Scientist: The target is a bacterial glutaredoxin family protein: MANFTRVEGKDKGRIELYAISTCVWCKKARNLLDERGVEYFYIYVDLLESEENSKIKEDIKKWNPLCSFPTLIFDGERCVVGFDEGKILKELG

The starting antibody Fv, with its chains marked H: and L: and each numbered sequentially, is: VH: EVKLEESGGGLVQPGGSMKLSCAASGFNFKFHPMDWVRQSPEKGLEWVAEIEPKARNYAIHYAESVKGRFTVSRDDSKSSVYLQMNSLRAEDTGIYYCSGVQLAYWGQGTLVTVSA VL: QVVLTQSPGIMSASPGEKVTITCSASSSVYNVYWFQQKPGTSPKLWIYSTSQLVSGVPARFRGSGSGTSYSLTISRMEAEDAATYYCQQEYNDIITFGGGTKLEIK

In silico complex, binder last:
């Protein structure tokens, strides 16, 4: 359905990043994951076509009712809202 | 629509006990840490406790001021979080809020008055 | 634990004035969050991750800072902005709030 981009790295579980392509905090989130060398999947919601954008925002709202960016989902069961370096590092172990 | 509703507050004597409840809806409750925060005129907002989701083994963190006296718990099947307060002191008086989604959403609060 | 010191404790501003509220941390933190509270209501998350406005917060609000020094700025005070503002942070699983800044309209 939605096309996440995979970034190769160490398997620390499934890490999904919902982002906006022009968002500074989303760039910081990617930089942190890249520095840690972990595998993750990301999608730029603003680059999706209208129908797909609406559908993915509904999914985000079940995790993060603010529908703010970045939103990170760990193993399909834990959510970090915004660029929270401390919480993200905690999830990466 | 996110909803958080606290209940169980009231008047209690020093040294007494009280249990607060918070019912949540409108988000994936079982995947989020849940927090208790209290407010008094003297201290303003003061974080009390957090209980993490099952995926984090329900890890619990307490403010030093309540450690050993308060116990936080959750029931994911009921989308509820609880605060058991023991050995209550006058300085525990305040409005107790339940909060979720990294403190983005707050209930209306429940008043706890600890007075002789 | 990290102590957040807000300044000033109380201030007044006329409509149209620029307002700056500061939040100083006793040691370096990752981010500061800001809450707005009006009498008789619960705190509302206003600014998250230091500088990101919650949807619906007027564009006249700005958050900034890093390390130990953070601020909330209102470019042009409006009557509806009168409230108490709290900063908040989390470090090593411990959450602390600033003492609050009561902002009044002149």
């Amino acid at each position: 359905m939605a096309n996440f981009t995979r970034v190769e790295g160490k398997d620390k579980g499934r890490i999904e990043l919902y982002a906006i392509s022009t968002c500074v905090w989303c760039k910081k989130a990617r930089n942190l994951l890249d520095e840690r060398g972990v595998e993750y999947f990301y999608i730029y919601v603003d680059l999706l076509e209208s129908e797909e954008n609406s559908k993915i925002k509904e999914d985000i709202k079940k995790w993060n009712p603010l529908c703010s960016f970045p939103t990170l989902i760990f193993d399909g069961e834990r959510c970090v809202v915004g660029f929270d370096e401390g919480k993200i590092l905690k999830e990466l172990g | 629509e996110v909803k958080l509703e606290e209940s169980g507050g009231g008047l209690v004597q020093p040294g007494g006990s009280m249990k607060l409840s918070c019912a949540a809806s409108g988000f994936n409750f079982k995947f989020h840490p849940m927090d208790w925060v209290r407010q008094s005129p003297e201290k303003g907002l003061e974080w009390v406790a957090e209980i993490e989701p099952k995926a984090r083994n329900y890890a619990i963190h307490y403010a030093e001021s309540v450690k050993g006296r308060f116990t936080v718990s959750r029931d994911d099947s009921k989308s509820s979080v609880y605060l058991q307060m023991n050995s209550l002191r006058a300085e525990d008086t305040g409005i107790y809020y339940c909060s979720g989604v990294q403190l983005a959403y707050w209930g209306q609060g429940t008043l706890v008055t600890v007075s002789a | 634990q990290v102590v957040l010191t807000q300044s000033p404790g109380i201030m007044s501003a006329s409509p149209g004035e620029k307002v700056t509220i500061t939040c100083s941390a006793s040691s370096s933190v990752y981010n500061v969050y800001w809450f707005q509270q009006k009498p008789g209501t619960s705190p509302k998350l206003w600014i998250y991750s230091t500088s990101q406005l919650v949807s619906g917060v007027p564009a006249r609000f700005r958050g900034s800072g890093s390390g130990t020094s953070y601020s909330l700025t209102i470019s042009r005070m409006e009557a509806e902005d009168a409230a108490t503002y709290y900063c908040q942070q989390e470090y090593n699983d411990i959450i602390t709030f600033g003492g609050g800044t009561k902002l009044e309209i002149k």

All structures and outcomes here are computed predictions, not measurements.

True or false: L:serine 51 to methionine, in CDR-L2, would boost predicted affinity.

Colleague: False; it stays about level. A hydrogen bond to the target's Trp25 gives way to packing against it, apparently an even trade. The starting design remains the template.

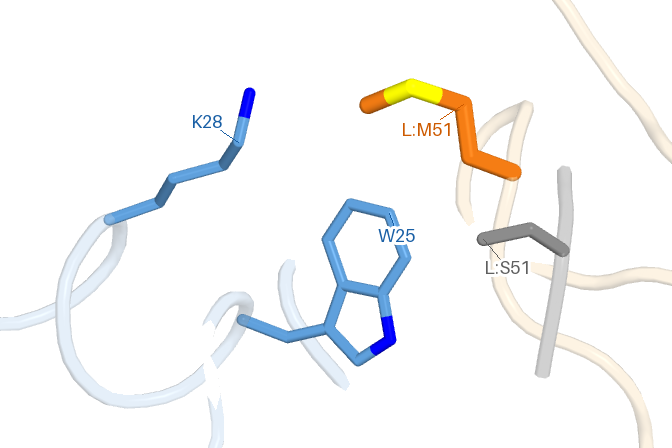
L:serine 51 to methionine beside target Trp25 and Lys28, with the old side chain gray, the new one orange and target residues blue. In every panel, a dashed line is a polar contact in that particular model; the description keeps to bonds found in a majority of the models.

Scientist: Should H:arginine 56 to tyrosine, in CDR-H2, be considered a downgrade?

Colleague: Yes, a large predicted downgrade, with no reliable placement for the variant. The arginine lies against the target's Arg78 and Lys90. Removing a positive charge there looks attractive, so these contacts don't explain the loss.

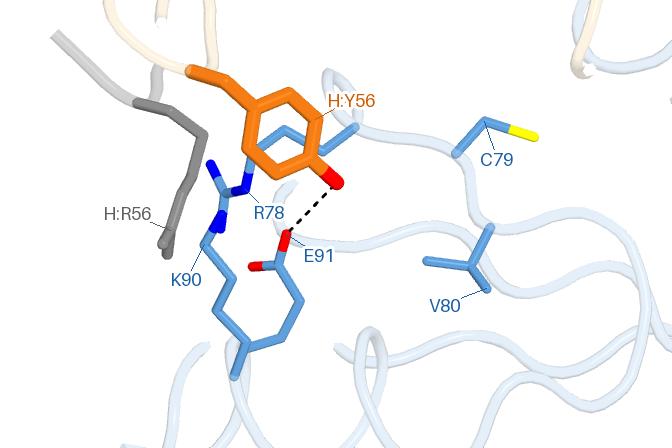
H:arginine 56 to tyrosine near target Arg78, Lys90 and Glu91.

Scientist: What happens to binding with L:aspartate 93 to tyrosine, in CDR-L3?

Colleague: It likely falls sharply, and the binding arrangement becomes uncertain. The aspartate forms a salt bridge with the target's Lys90, which neutral tyrosine cannot replace.

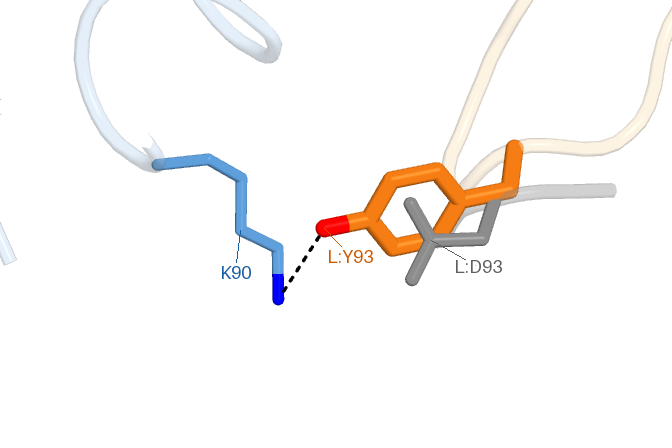
L:aspartate 93 to tyrosine beside target Lys90.

Scientist: Assess whether L:asparagine 31 to aspartate, in CDR-L1, damages binding.

Colleague: It does; predicted binding suffers badly, and no convincing complex emerges. The asparagine hydrogen-bonds to the target's Phe83 backbone. Aspartate would bring negative charge near the target's Asp84 and Glu85, probably causing repulsion.

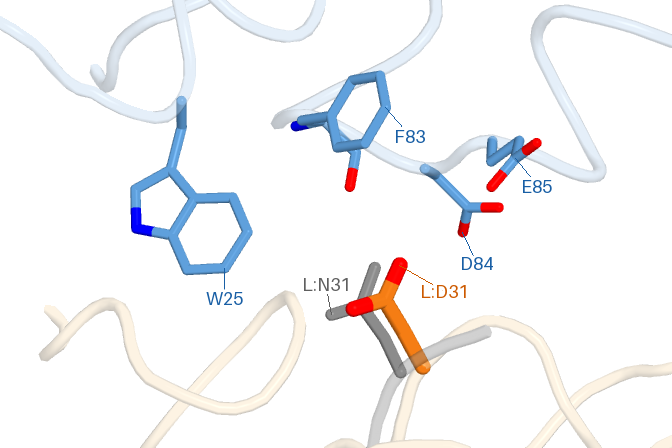
L:asparagine 31 to aspartate near target Phe83, Asp84 and Glu85.

Scientist: True or false: L:asparagine 31 to leucine would raise affinity.

Colleague: False; predicted affinity holds about steady. Leucine gives up the hydrogen bond and rests against the target's Asp84. That suggests the bond is dispensable and aspartate's problem is its charge.

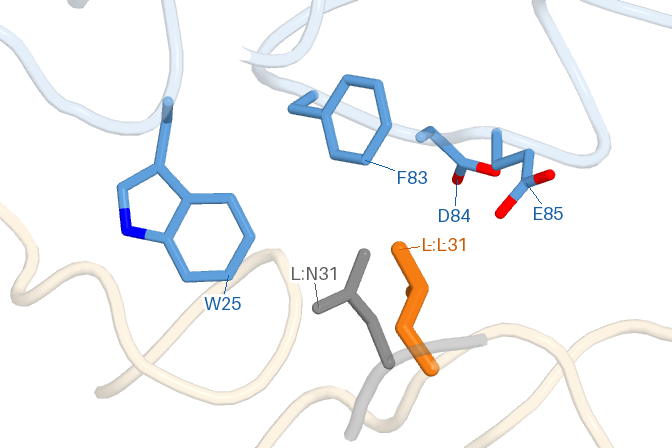
L:asparagine 31 to leucine near target Phe83, Asp84 and Glu85.

Scientist: Is L:glutamine 52 to threonine, in CDR-L2, a step down from the template?

Colleague: Yes, a predicted step down. Glutamine lies against the target's Trp25 and hydrogen-bonds to its Phe69 backbone. Threonine bonds to Trp25 instead, seemingly too short to reach Phe69. L:Thr50 picks up packing on Trp25, but L:Glu90 ends up near the target's like-charged Asp84.

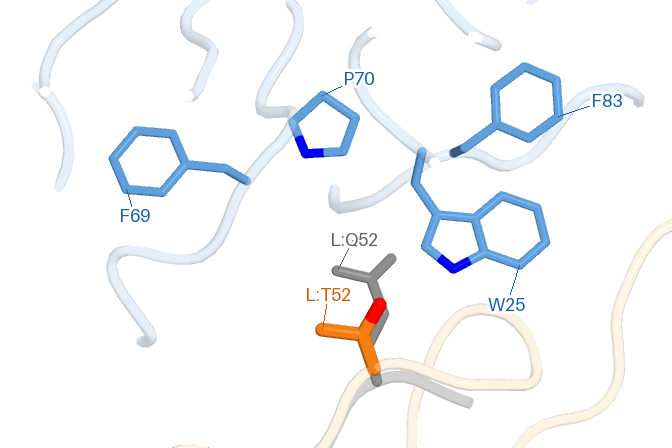
L:glutamine 52 to threonine near target Trp25 and Phe69.

Scientist: How does binding respond to L:tyrosine 30 to asparagine, in CDR-L1?

Colleague: It likely goes down. The ring covers Glu85 and Gly86 on a target helix, where glycine leaves room for a broad side chain. The smaller asparagine hardly reaches either.

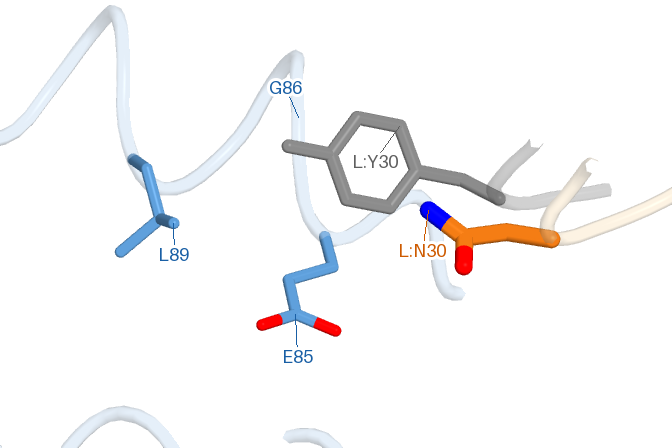
L:tyrosine 30 to asparagine near target Glu85, Gly86 and Leu89.

Scientist: Assess whether L:tyrosine 30 to glutamate hurts binding.

Colleague: It does, severely, in the prediction, and the variant has no dependable pose. Besides removing the ring, the edit probably sets an acid against the target's Glu85.

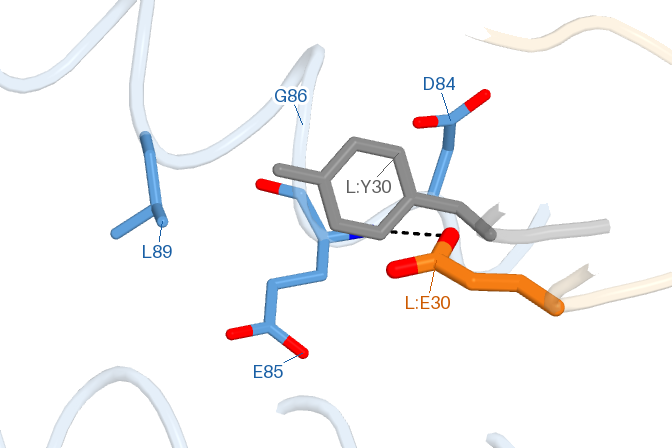
L:tyrosine 30 to glutamate near target Asp84, Glu85 and Gly86.

Scientist: True or false: H:glutamine 102 to glutamate, in CDR-H3, would boost affinity.

Colleague: False; predicted affinity plunges, leaving the pose unresolved. Glutamine packs against the target's Val81 and Lys87 and hydrogen-bonds to the Val81 backbone. Glutamate has a similar shape but cannot donate a hydrogen bond, and its charge may clash with the target's nearby Asp84.

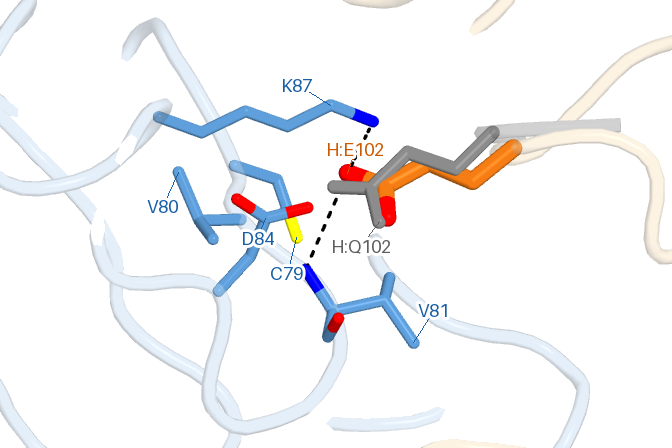
H:glutamine 102 to glutamate near target Val81, Asp84 and Lys87.

Scientist: Would H:asparagine 28 to tryptophan with H:phenylalanine 31 to arginine, both in CDR-H1, count as a downgrade?

Colleague: No, a predicted upgrade, and this becomes the template. H:Trp28 gives up asparagine's hydrogen bonds to the target's Lys62 but packs across both Lys62 and Trp63. H:Arg31 keeps phenylalanine's contact with Trp63 and exchanges packing on the target's Glu77 for a hydrogen bond to its Gly76 backbone. Elsewhere, L:Tyr30 reaches the target's Leu89, while H:Phe27 leaves its Pro65. Neither edit can be credited alone.

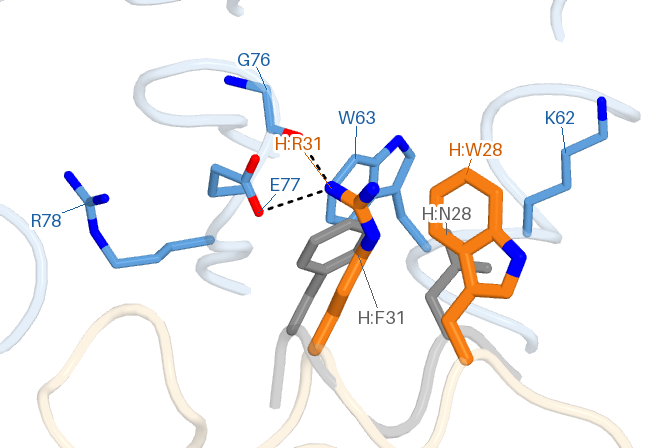
H:asparagine 28 to tryptophan and H:phenylalanine 31 to arginine near target Lys62, Trp63, Gly76 and Glu77.

Scientist: What happens with L:tyrosine 30 to methionine plus L:valine 54 to leucine, in CDR-L2?

Colleague: Binding likely weakens. Leucine makes fuller contact with the target's Leu66, but methionine keeps only Glu85 of the ring's partners, and L:Ser51 stops packing on the target's Trp25. Losing the ring fits the earlier variants, though either edit could contribute.

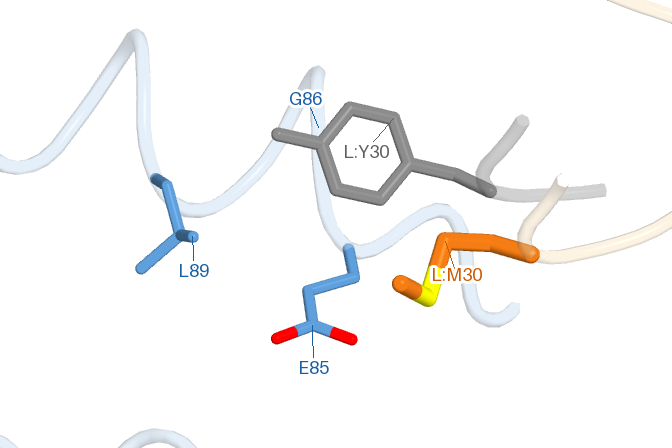
L:tyrosine 30 to methionine near target Glu85, Gly86 and Leu89.

Scientist: Assess whether L:glutamine 52 to phenylalanine impairs binding.

Colleague: It does; predicted binding collapses, with no trustworthy pose. A ring might seem suited to the target's Trp25, but it cannot make glutamine's hydrogen bond to the Phe69 backbone and may be too bulky.

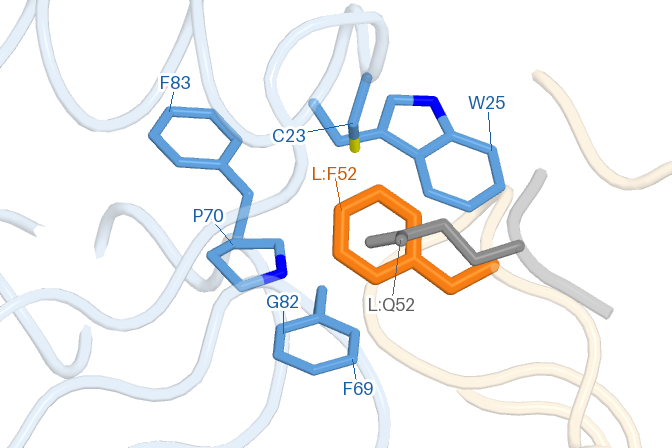
L:glutamine 52 to phenylalanine near target Trp25, Phe69 and Phe83.

Scientist: True or false: H:glutamine 102 to glycine with L:tyrosine 30 to arginine would improve affinity.

Colleague: False; predicted affinity drops steeply, and the complex is uncertain. Arginine might complement the target's Glu85, but it replaces the ring, while glycine removes the side chain that grips the target's Val81. Their effects can't be separated.

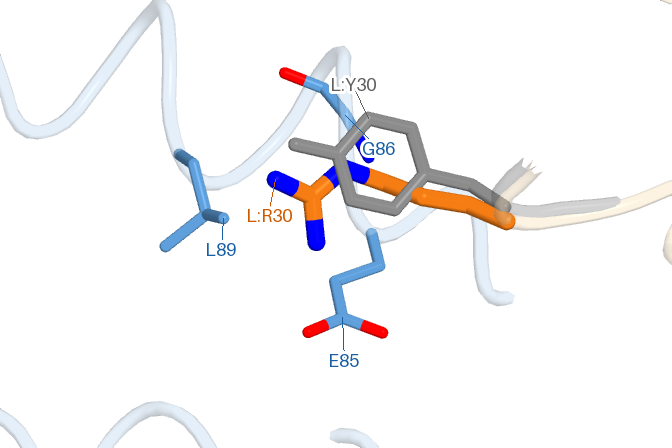
L:tyrosine 30 to arginine, laid onto the template's pose, near target Glu85, Gly86 and Leu89.

Scientist: Is H:glutamine 102 to isoleucine with L:serine 51 to isoleucine a downgrade?

Colleague: Yes, a predicted downgrade. H:Ile102 still packs on the target's Val81 and L:Ile51 on its Trp25, but both hydrogen bonds go, as does contact with its Lys87. New contacts from L:Ser49 and L:Gln52 to the target's Phe83 don't compensate. Since methionine is tolerated at L:51, losing the glutamine is the likelier cause.

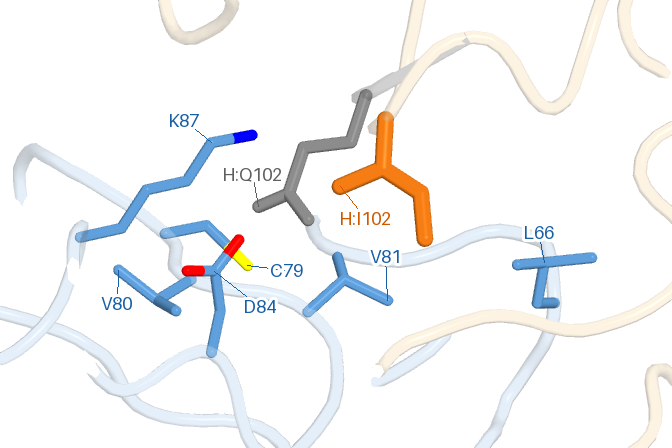
H:glutamine 102 to isoleucine near target Val81, Asp84 and Lys87.

Scientist: What does L:aspartate 93 to leucine do to binding?

Colleague: It likely goes far down. Leucine touches the target's Lys90 but cannot pair with its charge. Together with the tyrosine variant, this points to the salt bridge as what matters.

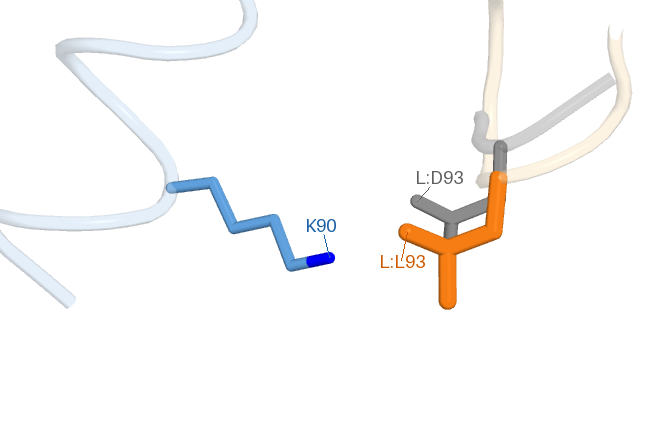
L:aspartate 93 to leucine beside target Lys90.

Scientist: Assess whether H:tryptophan 28 to leucine with L:serine 51 to asparagine damages binding.

Colleague: It does; predicted binding suffers. Leucine still meets the target's Lys62 and Trp63, and asparagine keeps serine's bond and packing with its Trp25. Leucine may cover less surface, but the contacts give no clear explanation.

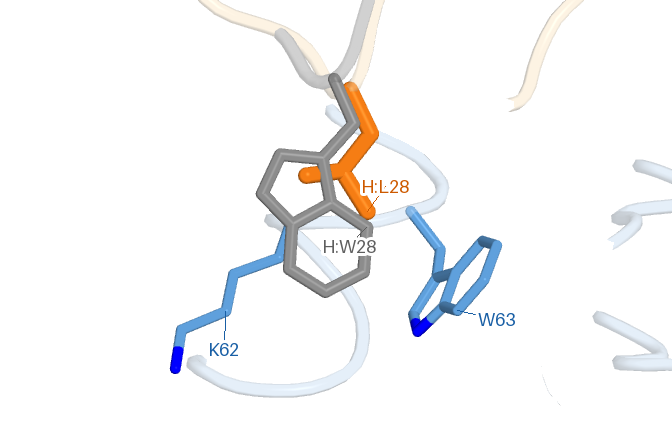
H:tryptophan 28 to leucine beside target Lys62 and Trp63.

Scientist: True or false: H:alanine 55 to serine, in CDR-H2, would boost affinity.

Colleague: True; predicted affinity rises greatly, making this the template. Alanine only packs on the target's Arg78, whereas serine also hydrogen-bonds to it and touches Glu77. The hydroxyl seems to suit this charged strand while adding little bulk. The heavy chain gains other target contacts too: H:Phe27 with Pro65, H:Trp28 with the Lys62 backbone and H:Gln102 with Val80. Meanwhile, L:Asn31 loses its bond to the target's Phe83, and L:Tyr48 its packing on Ser68.

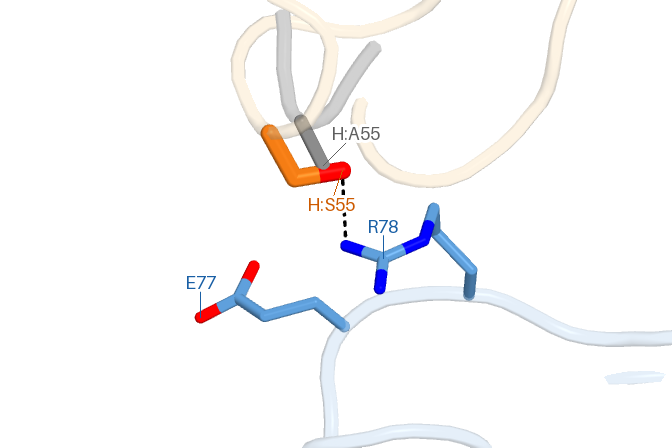
H:alanine 55 to serine beside target Glu77 and Arg78.

Scientist: Should the framework edit L:tyrosine 48 to serine be considered a downgrade?

Colleague: No, a predicted upgrade, so it is kept. Tyrosine rests on the target's Gly82, while serine makes no lasting target contact. L:Asn31 gains a hydrogen bond to the target's Glu85 backbone, while H:Arg31 and L:Gln52 lose theirs to its Gly76 and Phe83. Removing bulk may let the chains settle better, but the contacts don't establish that.

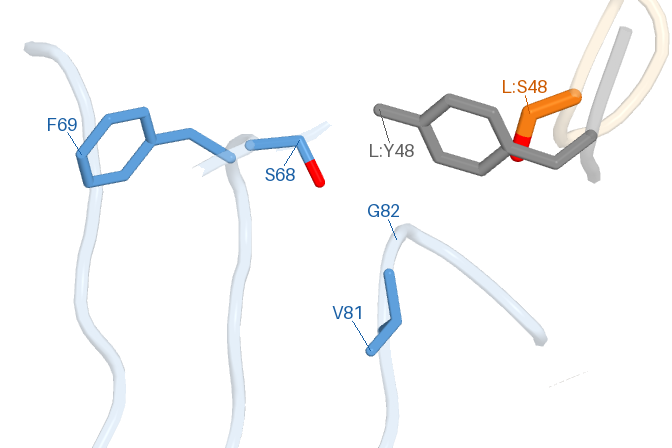
L:tyrosine 48 to serine near target Ser68, Phe69 and Gly82.

Scientist: Which design comes out best overall?

Colleague: The one carrying H:Trp28, H:Arg31, H:Ser55 and L:Ser48. It has a confidently modelled interface and is predicted to bind far better than the start: VH: EVKLEESGGGLVQPGGSMKLSCAASGFWFKRHPMDWVRQSPEKGLEWVAEIEPKSRNYAIHYAESVKGRFTVSRDDSKSSVYLQMNSLRAEDTGIYYCSGVQLAYWGQGTLVTVSA VL: QVVLTQSPGIMSASPGEKVTITCSASSSVYNVYWFQQKPGTSPKLWISSTSQLVSGVPARFRGSGSGTSYSLTISRMEAEDAATYYCQQEYNDIITFGGGTKLEIK

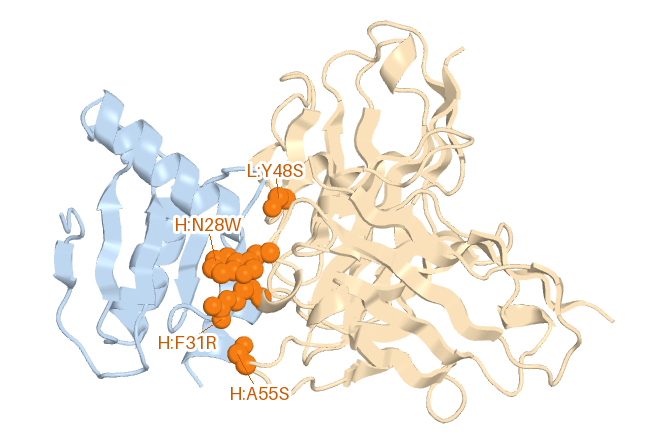
The final complex, with the target pale blue, the binder pale orange and side chains that differ from the start as orange spheres.

Scientist: What does this target want from a binder?

Colleague: The predictions favor an acid at L:93 for the target's Lys90, a broad ring at L:30 over its Glu85 and Gly86, and glutamines at H:102 and L:52 that reach its Val81 and Phe69 backbones. They favor a small hydroxyl at H:55 for the target's Arg78, and arginine at H:56, which in the final model pairs with its Glu91. H:Trp28 and H:Arg31 are favored as a pair around the target's Trp63, with the arginine ultimately forming a salt bridge to its Glu77.

L:48 does better with serine than tyrosine, while L:51 tolerates methionine and L:31 leucine. The predictions argue against new acids at L:30, L:31 or H:102, near the target's Asp84 and Glu85, and against giving up the L:Asp93 salt bridge or either glutamine's hydrogen bond for hydrophobic bulk.